The starting design is a helical minibinder of 70 residues, set against a haloacid dehalogenase from Thermoprotei.

Target sequence: MLLPPGRVYVFDVDGVLVDASERLREALERVGARGASSPDELEPWARQRFWELFLSEELLALDRPREVGIRLLLDRLGRGVVLVLTGRPYRLYRVTLRELSGFGVPVEKVILSMRPRGDRRRDVEFKASVLARIPDVAEVHDDEPGVLEAARRLHPGARLFLHRGDSYELVP

Starting binder sequence: DDDDDFIEFLQEMLDDMDDDDENEYIEVLLILIALRAHGLSTKKDAIELARKNFDKEALKKFLRAIRRYR

Predicted starting complex, target first:
Amino acid sequence: MLLPPGRVYVFDVDGVLVDASERLREALERVGARGASSPDELEPWARQRFWELFLSEELLALDRPREVGIRLLLDRLGRGVVLVLTGRPYRLYRVTLRELSGFGVPVEKVILSMRPRGDRRRDVEFKASVLARIPDVAEVHDDEPGVLEAARRLHPGARLFLHRGDSYELVP
Amino acid sequence: DDDDDFIEFLQEMLDDMDDDDENEYIEVLLILIALRAHGLSTKKDAIELARKNFDKEALKKFLRAIRRYR
């Protein structure tokens, strides 16, 4: 078994390091769903188009730094290994590095892990598959409760941070 | 710095991998984590970490993945 000597601190991008709320609003508006608050409210034919827009370089330009998450990441760099784990597809690798760097994340000091080419698993399933292989996860920071539920089962000793708005809460 | 080149090679390899269960995604990720945790950065360091910690099959996959790095 490979075991890293330091502890790993896991951070999502969207909703943790990046405020994607304007990108979400714009993508929903473009598929004619201005009143919706999530893609789960979309008809199936609109949902595919939504994801194409939401995960486009054009719309990534609407992102803002999420200072709460970035401050936590910077603090954890002094304590151990920071893994940035995102469901964003690999094709967004370079634009994601530029975005994070522009927001003050020292991208040369973190590990960025993205959804591999062709991976069509749900976000929770993808992230769980990665977390299952890391021996010592100290913290998981995500805005999706399902990811944190998986993290709790896989790493019972980890501290789990549910990020919302301009804040977060530690979940049991 | 030449040390940064190998880390960057692994990082780009990690992000370019497909979803094939037989790929080296996890092996590369675990070595990156170990290199960072130990403050190490070279191909030689990575091979030593892999030899100490991987079973035969994982080691073979990792060594194959990094073969083309000079």

The binder's first helix lies against target Y93, R94 and L112 to M114, and the following loop pairs with the backbone of target R117. Its second helix covers a largely hydrophobic patch around target V81, I111 and I134, while the third touches target L2. All structures and binding effects here are computed and would need testing by experiment.

## Candidate 1: D19S and I33K

Binder D19 makes the backbone hydrogen bond to target R117 and touches D119, while I33 rests on target I111 and I134. The candidate underperforms badly in silico, and no reliable pose emerges. Forcing a charged lysine into a hydrophobic patch is a plausible cause, though the serine may contribute.

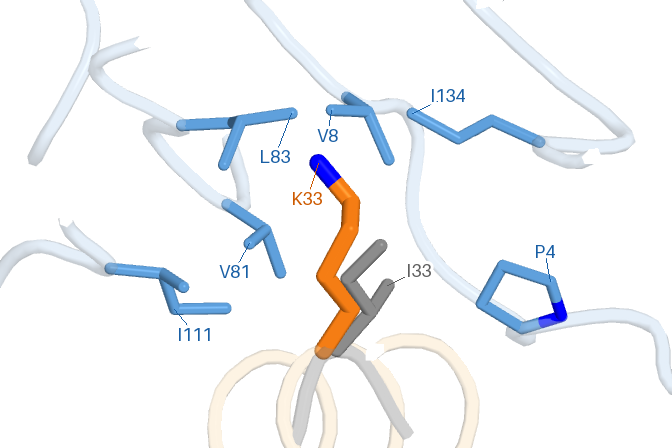
I33K, overlaid on the earlier pose near target V81, I111 and I134, with the old side chain gray, the new one orange and target residues blue. Each close-up shows one of several predicted models, with close polar atoms joined by dashes; only those that persist from model to model count as bonds in the text.

## Candidate 2: D19N and H38I

The loop's D19 is edited again, together with H38, which has no lasting target contact. Predicted binding is weaker. N19 keeps the backbone bond and I38 reaches target P4, but binder E12 loses its salt bridge to target R94. With other contacts gained, the cause is unclear.

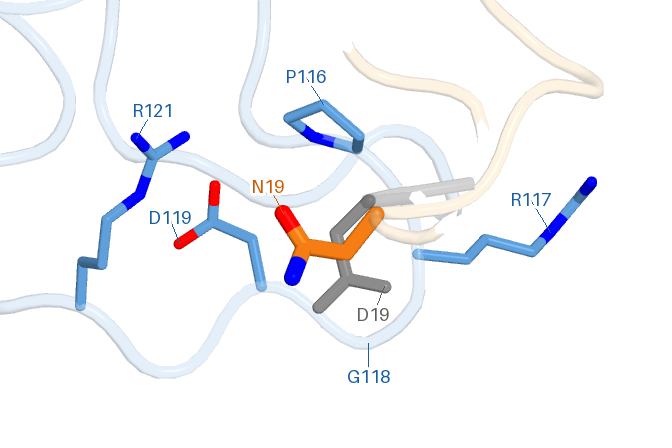
D19N beside target R117, G118 and D119.

## Candidate 3: N23D and L32M

Binder N23 has no stable partner, and L32 leans on target I111. The pair is predicted to boost binding, and this becomes the best design so far. M32 stays on I111, D23 grazes target R133, and binder E22 gains a salt bridge to target R121. Extra negative charge may suit these arginines, although neither edit is tested alone.

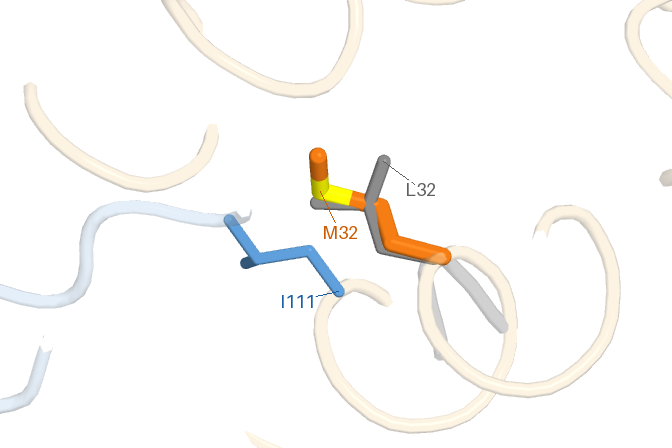
L32M beside target I111.

## Candidate 4: L14F and L29Q

Binder L14 sits on target S113, and L29 lightly brushes target L83, I111 and V130. The result is a much poorer predicted binder, so neither edit is kept. F14 lies against target Y90, while Q29 touches S113 and bonds to the L112 backbone. That bond may not repay the cost of placing a polar amide in hydrophobic surroundings.

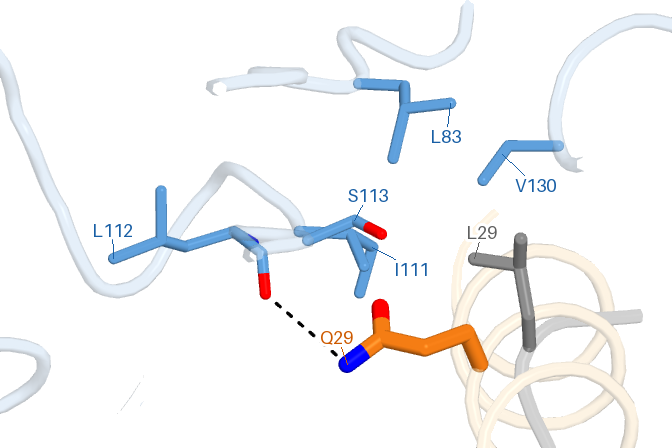
L29Q among target L83, I111, L112, S113 and V130.

## Candidate 5: D19P and L30M

Binder D19 still pairs with target R117, and L30 skims target M1 and R133 to P135. The edits are predicted to be strongly deleterious. M30 settles against target L2, L3, I134 and P135, but binder residues 17 and 19 both lose their backbone bonds to R117. Proline has no amide hydrogen and restricts the backbone, which probably disrupts this pairing.

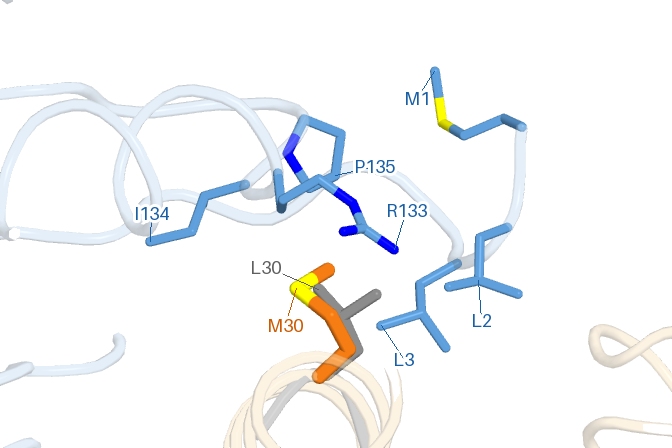
L30M near target L2, L3, I134 and P135.

## Candidate 6: Q11Y and L30W

Binder Q11 contacts target Y93 and L112 and bonds to the L112 backbone, while L30 touches the target only lightly. The effect is predicted to be neutral, and the edits are not retained. Y11 preserves those contacts and adds target Y90 and L97, and W30 reaches target L2. Both sites seem to accept large rings, but lost packing at binder D15 and I33 may offset any gain.

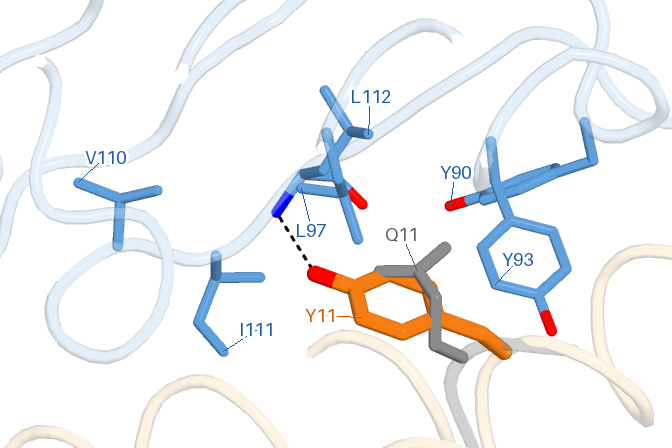
Q11Y near target Y90, Y93, L97 and L112, with the old binder overlaid on the new pose.

## Candidate 7: Q11F and R36Y

Binder Q11 holds target Y93 and L112, while R36 lies across target V81, K109 and I111, bonding to the backbones of E108 and V110. Predicted binding is far weaker. The binder adopts another pose, with F11 on target V107 and E108 and Y36 lacking a steady partner. Losing the backbone hydrogen bonds at both sites may unseat it.

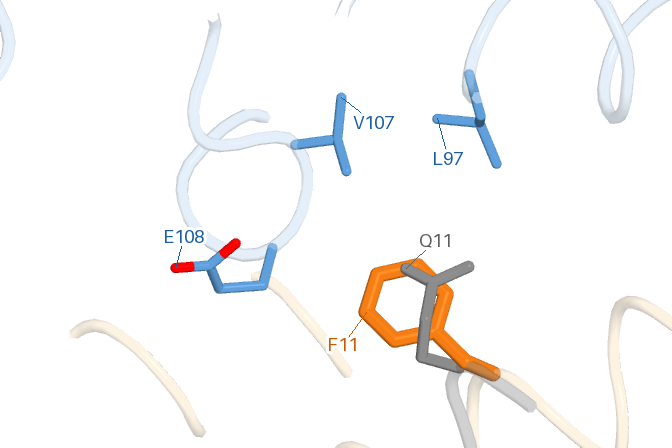
Q11F near target V107 and E108, with the old binder overlaid on the new pose.

## Candidate 8: E12D and D19A

Binder E12 rests on target Y93, and D19 pairs with target R117 and touches G118. This candidate outperforms the best design so far in silico and replaces it. D12 forms a hydrogen bond to Y93 and a salt bridge to target R94, while A19 keeps the backbone pairing and touches target D119. The shorter acid may be better placed, and alanine may ease repulsion from D119, though candidate 2 also removed that charge without a net benefit.

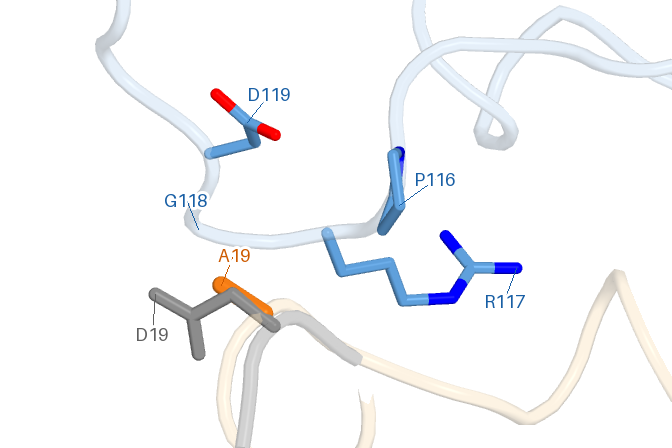
D19A beside target R117, G118 and D119.

## Candidate 9: L30V and R36I

Binder L30 now contacts target I134, while R36 spans target V81, K109 and I111 and bonds to the E108 backbone. The pair is predicted to diminish binding sharply, leaving no dependable pose. Both replacements are shorter and less favorable in helices, and isoleucine cannot supply arginine's side-chain hydrogen bonds.

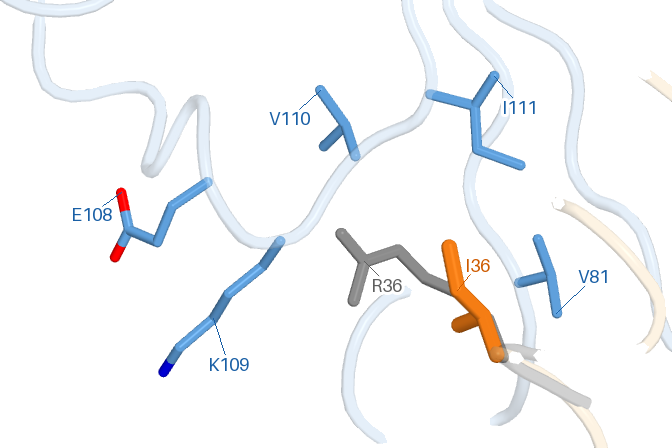
R36I near target V81, E108, K109 and I111.

## Candidate 10: Y25H and I26T

Binder Y25 bonds to target Y90, S113 and the M114 backbone and lies against P116. Its neighbor I26 touches target V130 and R133. The candidate is a far poorer predicted binder. H25 retains only the bond to Y90, and T26 only the R133 contact. Histidine is probably too short to reach all of tyrosine's partners.

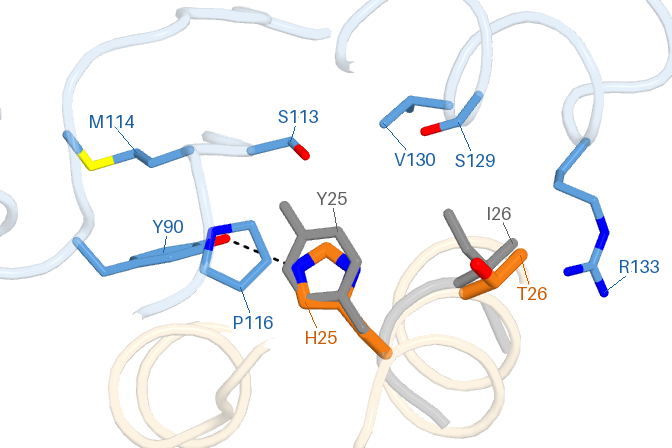
Y25H and I26T near target Y90, S113, M114, V130 and R133.

## Candidate 11: L14H and I26V

Binder L14 now leans on target Y90, and I26 on target V130 and R133. Predicted binding is essentially unchanged, so the best design so far stands. H14 bonds to target S113, while V26 keeps R133 but loses V130. That loss appears tolerable, which points toward Y25H as the larger problem in candidate 10.

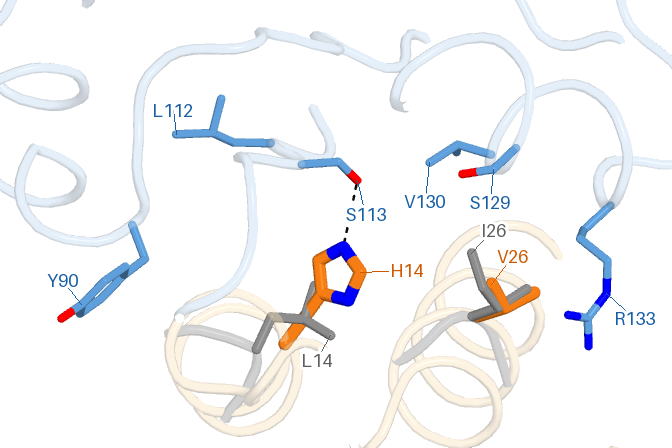
L14H and I26V near target Y90, S113, V130 and R133.

## Candidate 12: D12N and R36P

Binder D12 engages target Y93 and R94, and R36 holds the patch around target V81 and E108. In silico, the candidate underperforms severely and finds no trustworthy pose. Asparagine cannot form the salt bridge, while proline removes arginine's reach and probably distorts the helix. Either could be responsible.

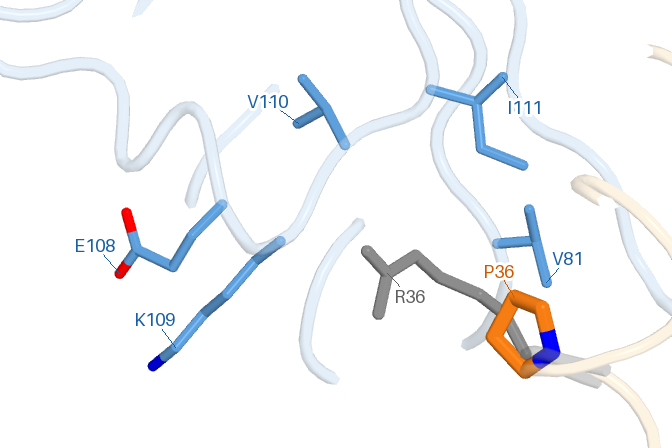
R36P near target V81, E108, K109 and I111.

## Candidate 13: D12R and M17D

Binder D12 bonds to target Y93 and R94, whereas M17 only grazes target P116 and R117. The edits are predicted to be highly deleterious. R12 merely brushes Y93, D17 hardly reaches R117, and binder D15 loses its bonds to R117. Reversing the charge beside R94 likely turns attraction into repulsion.

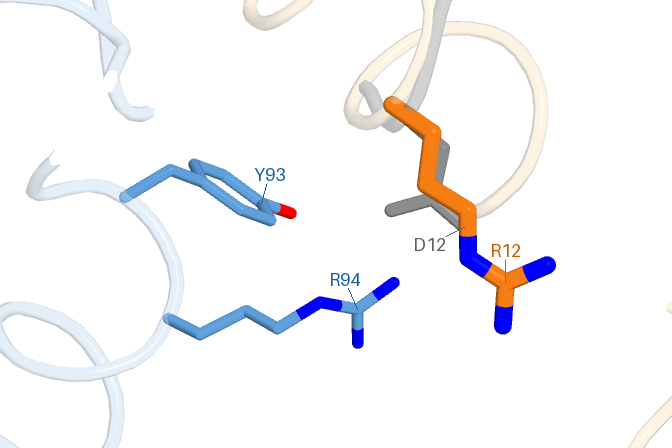
D12R near target Y93 and R94.

## Candidate 14: E8R and M17I

Binder E8 has no persistent target contact, and M17 just skims target P116 and R117. Predicted binding is stronger, and both edits are carried forward. R8 remains without a partner and I17 touches as lightly as methionine did, so the contacts do not explain the gain.

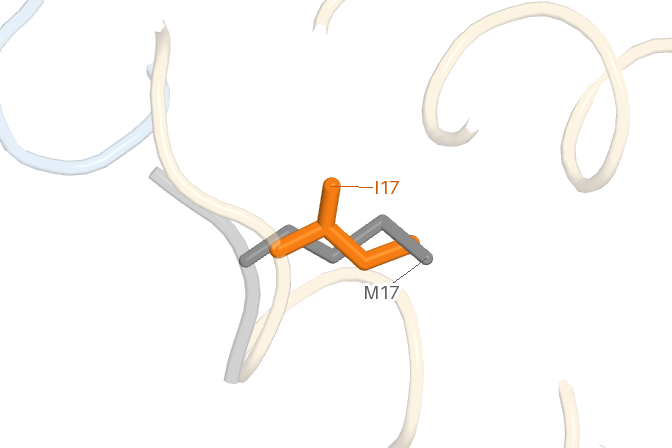
M17I, with no target residue close enough to be drawn.

## Candidate 15: D5A and E27D

Neither binder D5 nor E27 makes a steady contact with the target. The pair is predicted to be beneficial and joins the best design so far. A5 stays clear of the target, but D27 forms a salt bridge with target R133. This bridge may account for the gain, although alanine could also stabilize the first helix.

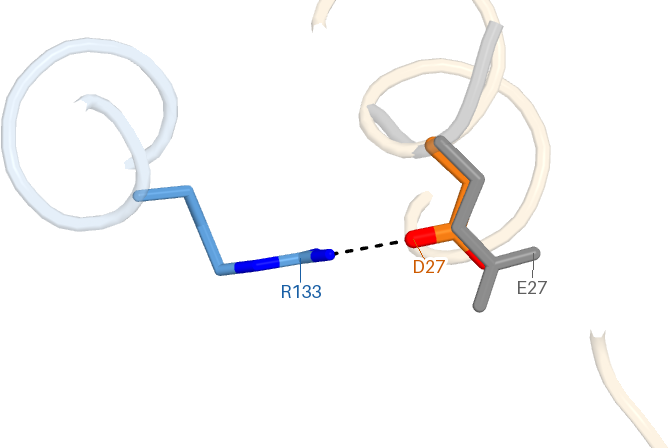
E27D beside target R133.

## Candidate 16: D23G and L29I

Binder D23 now forms a salt bridge with target R133, and L29 contacts target S113. The candidate performs about equally in silico and is not adopted. G23 only grazes R133, and I29 lightly touches target L83 and S113. The lost bridge seems dispensable, perhaps because binder D27 remains nearby.

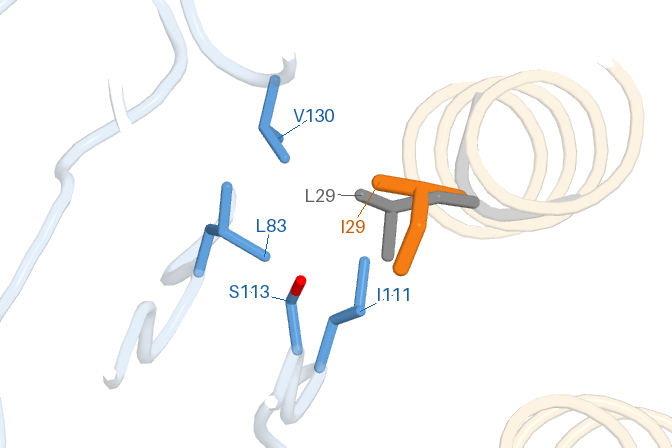
L29I among target L83, I111, S113 and V130.

## The resulting design

Candidate 15 is the overall best, carrying D5A, E8R, E12D, M17I, D19A, N23D, E27D and L32M. It is a far better predicted binder than the starting design, and its interface is modelled with confidence.

Final binder sequence: DDDDAFIRFLQDMLDDIDADDEDEYIDVLLIMIALRAHGLSTKKDAIELARKNFDKEALKKFLRAIRRYR

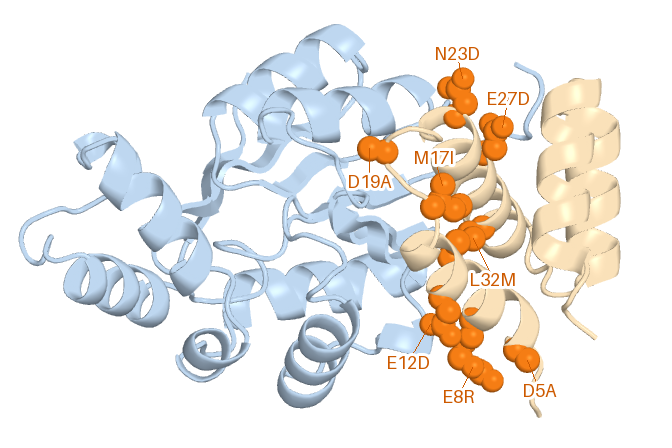
The final complex, with the target pale blue, the binder pale orange and side chains that differ from the start as orange spheres.

Because the edits came in pairs, preferences at single positions remain inferences. The predictions favor acidic binder residues facing the target's arginines: D12 at R94, D15 at R117, E22 at R121, and D27 at R133, where D23 seems optional. They also favor a small residue such as alanine at binder position 19, with its backbone free to pair with target R117.

On the second helix, the favored arrangement has Y25 bonding to target Y90, S113 and M114, hydrophobic side chains at 29, 32 and 33, and R36 reaching across target I111 to the E108 backbone. Binder position 11 appears to want a hydrogen-bonding side chain, glutamine or tyrosine, while positions 14, 26 and 30 allow some variation.

The predictions argue against proline at binder positions 19 or 36, loss of the negative charge at 12, polar or charged groups at 29 and 33, and replacement of Y25 or R36.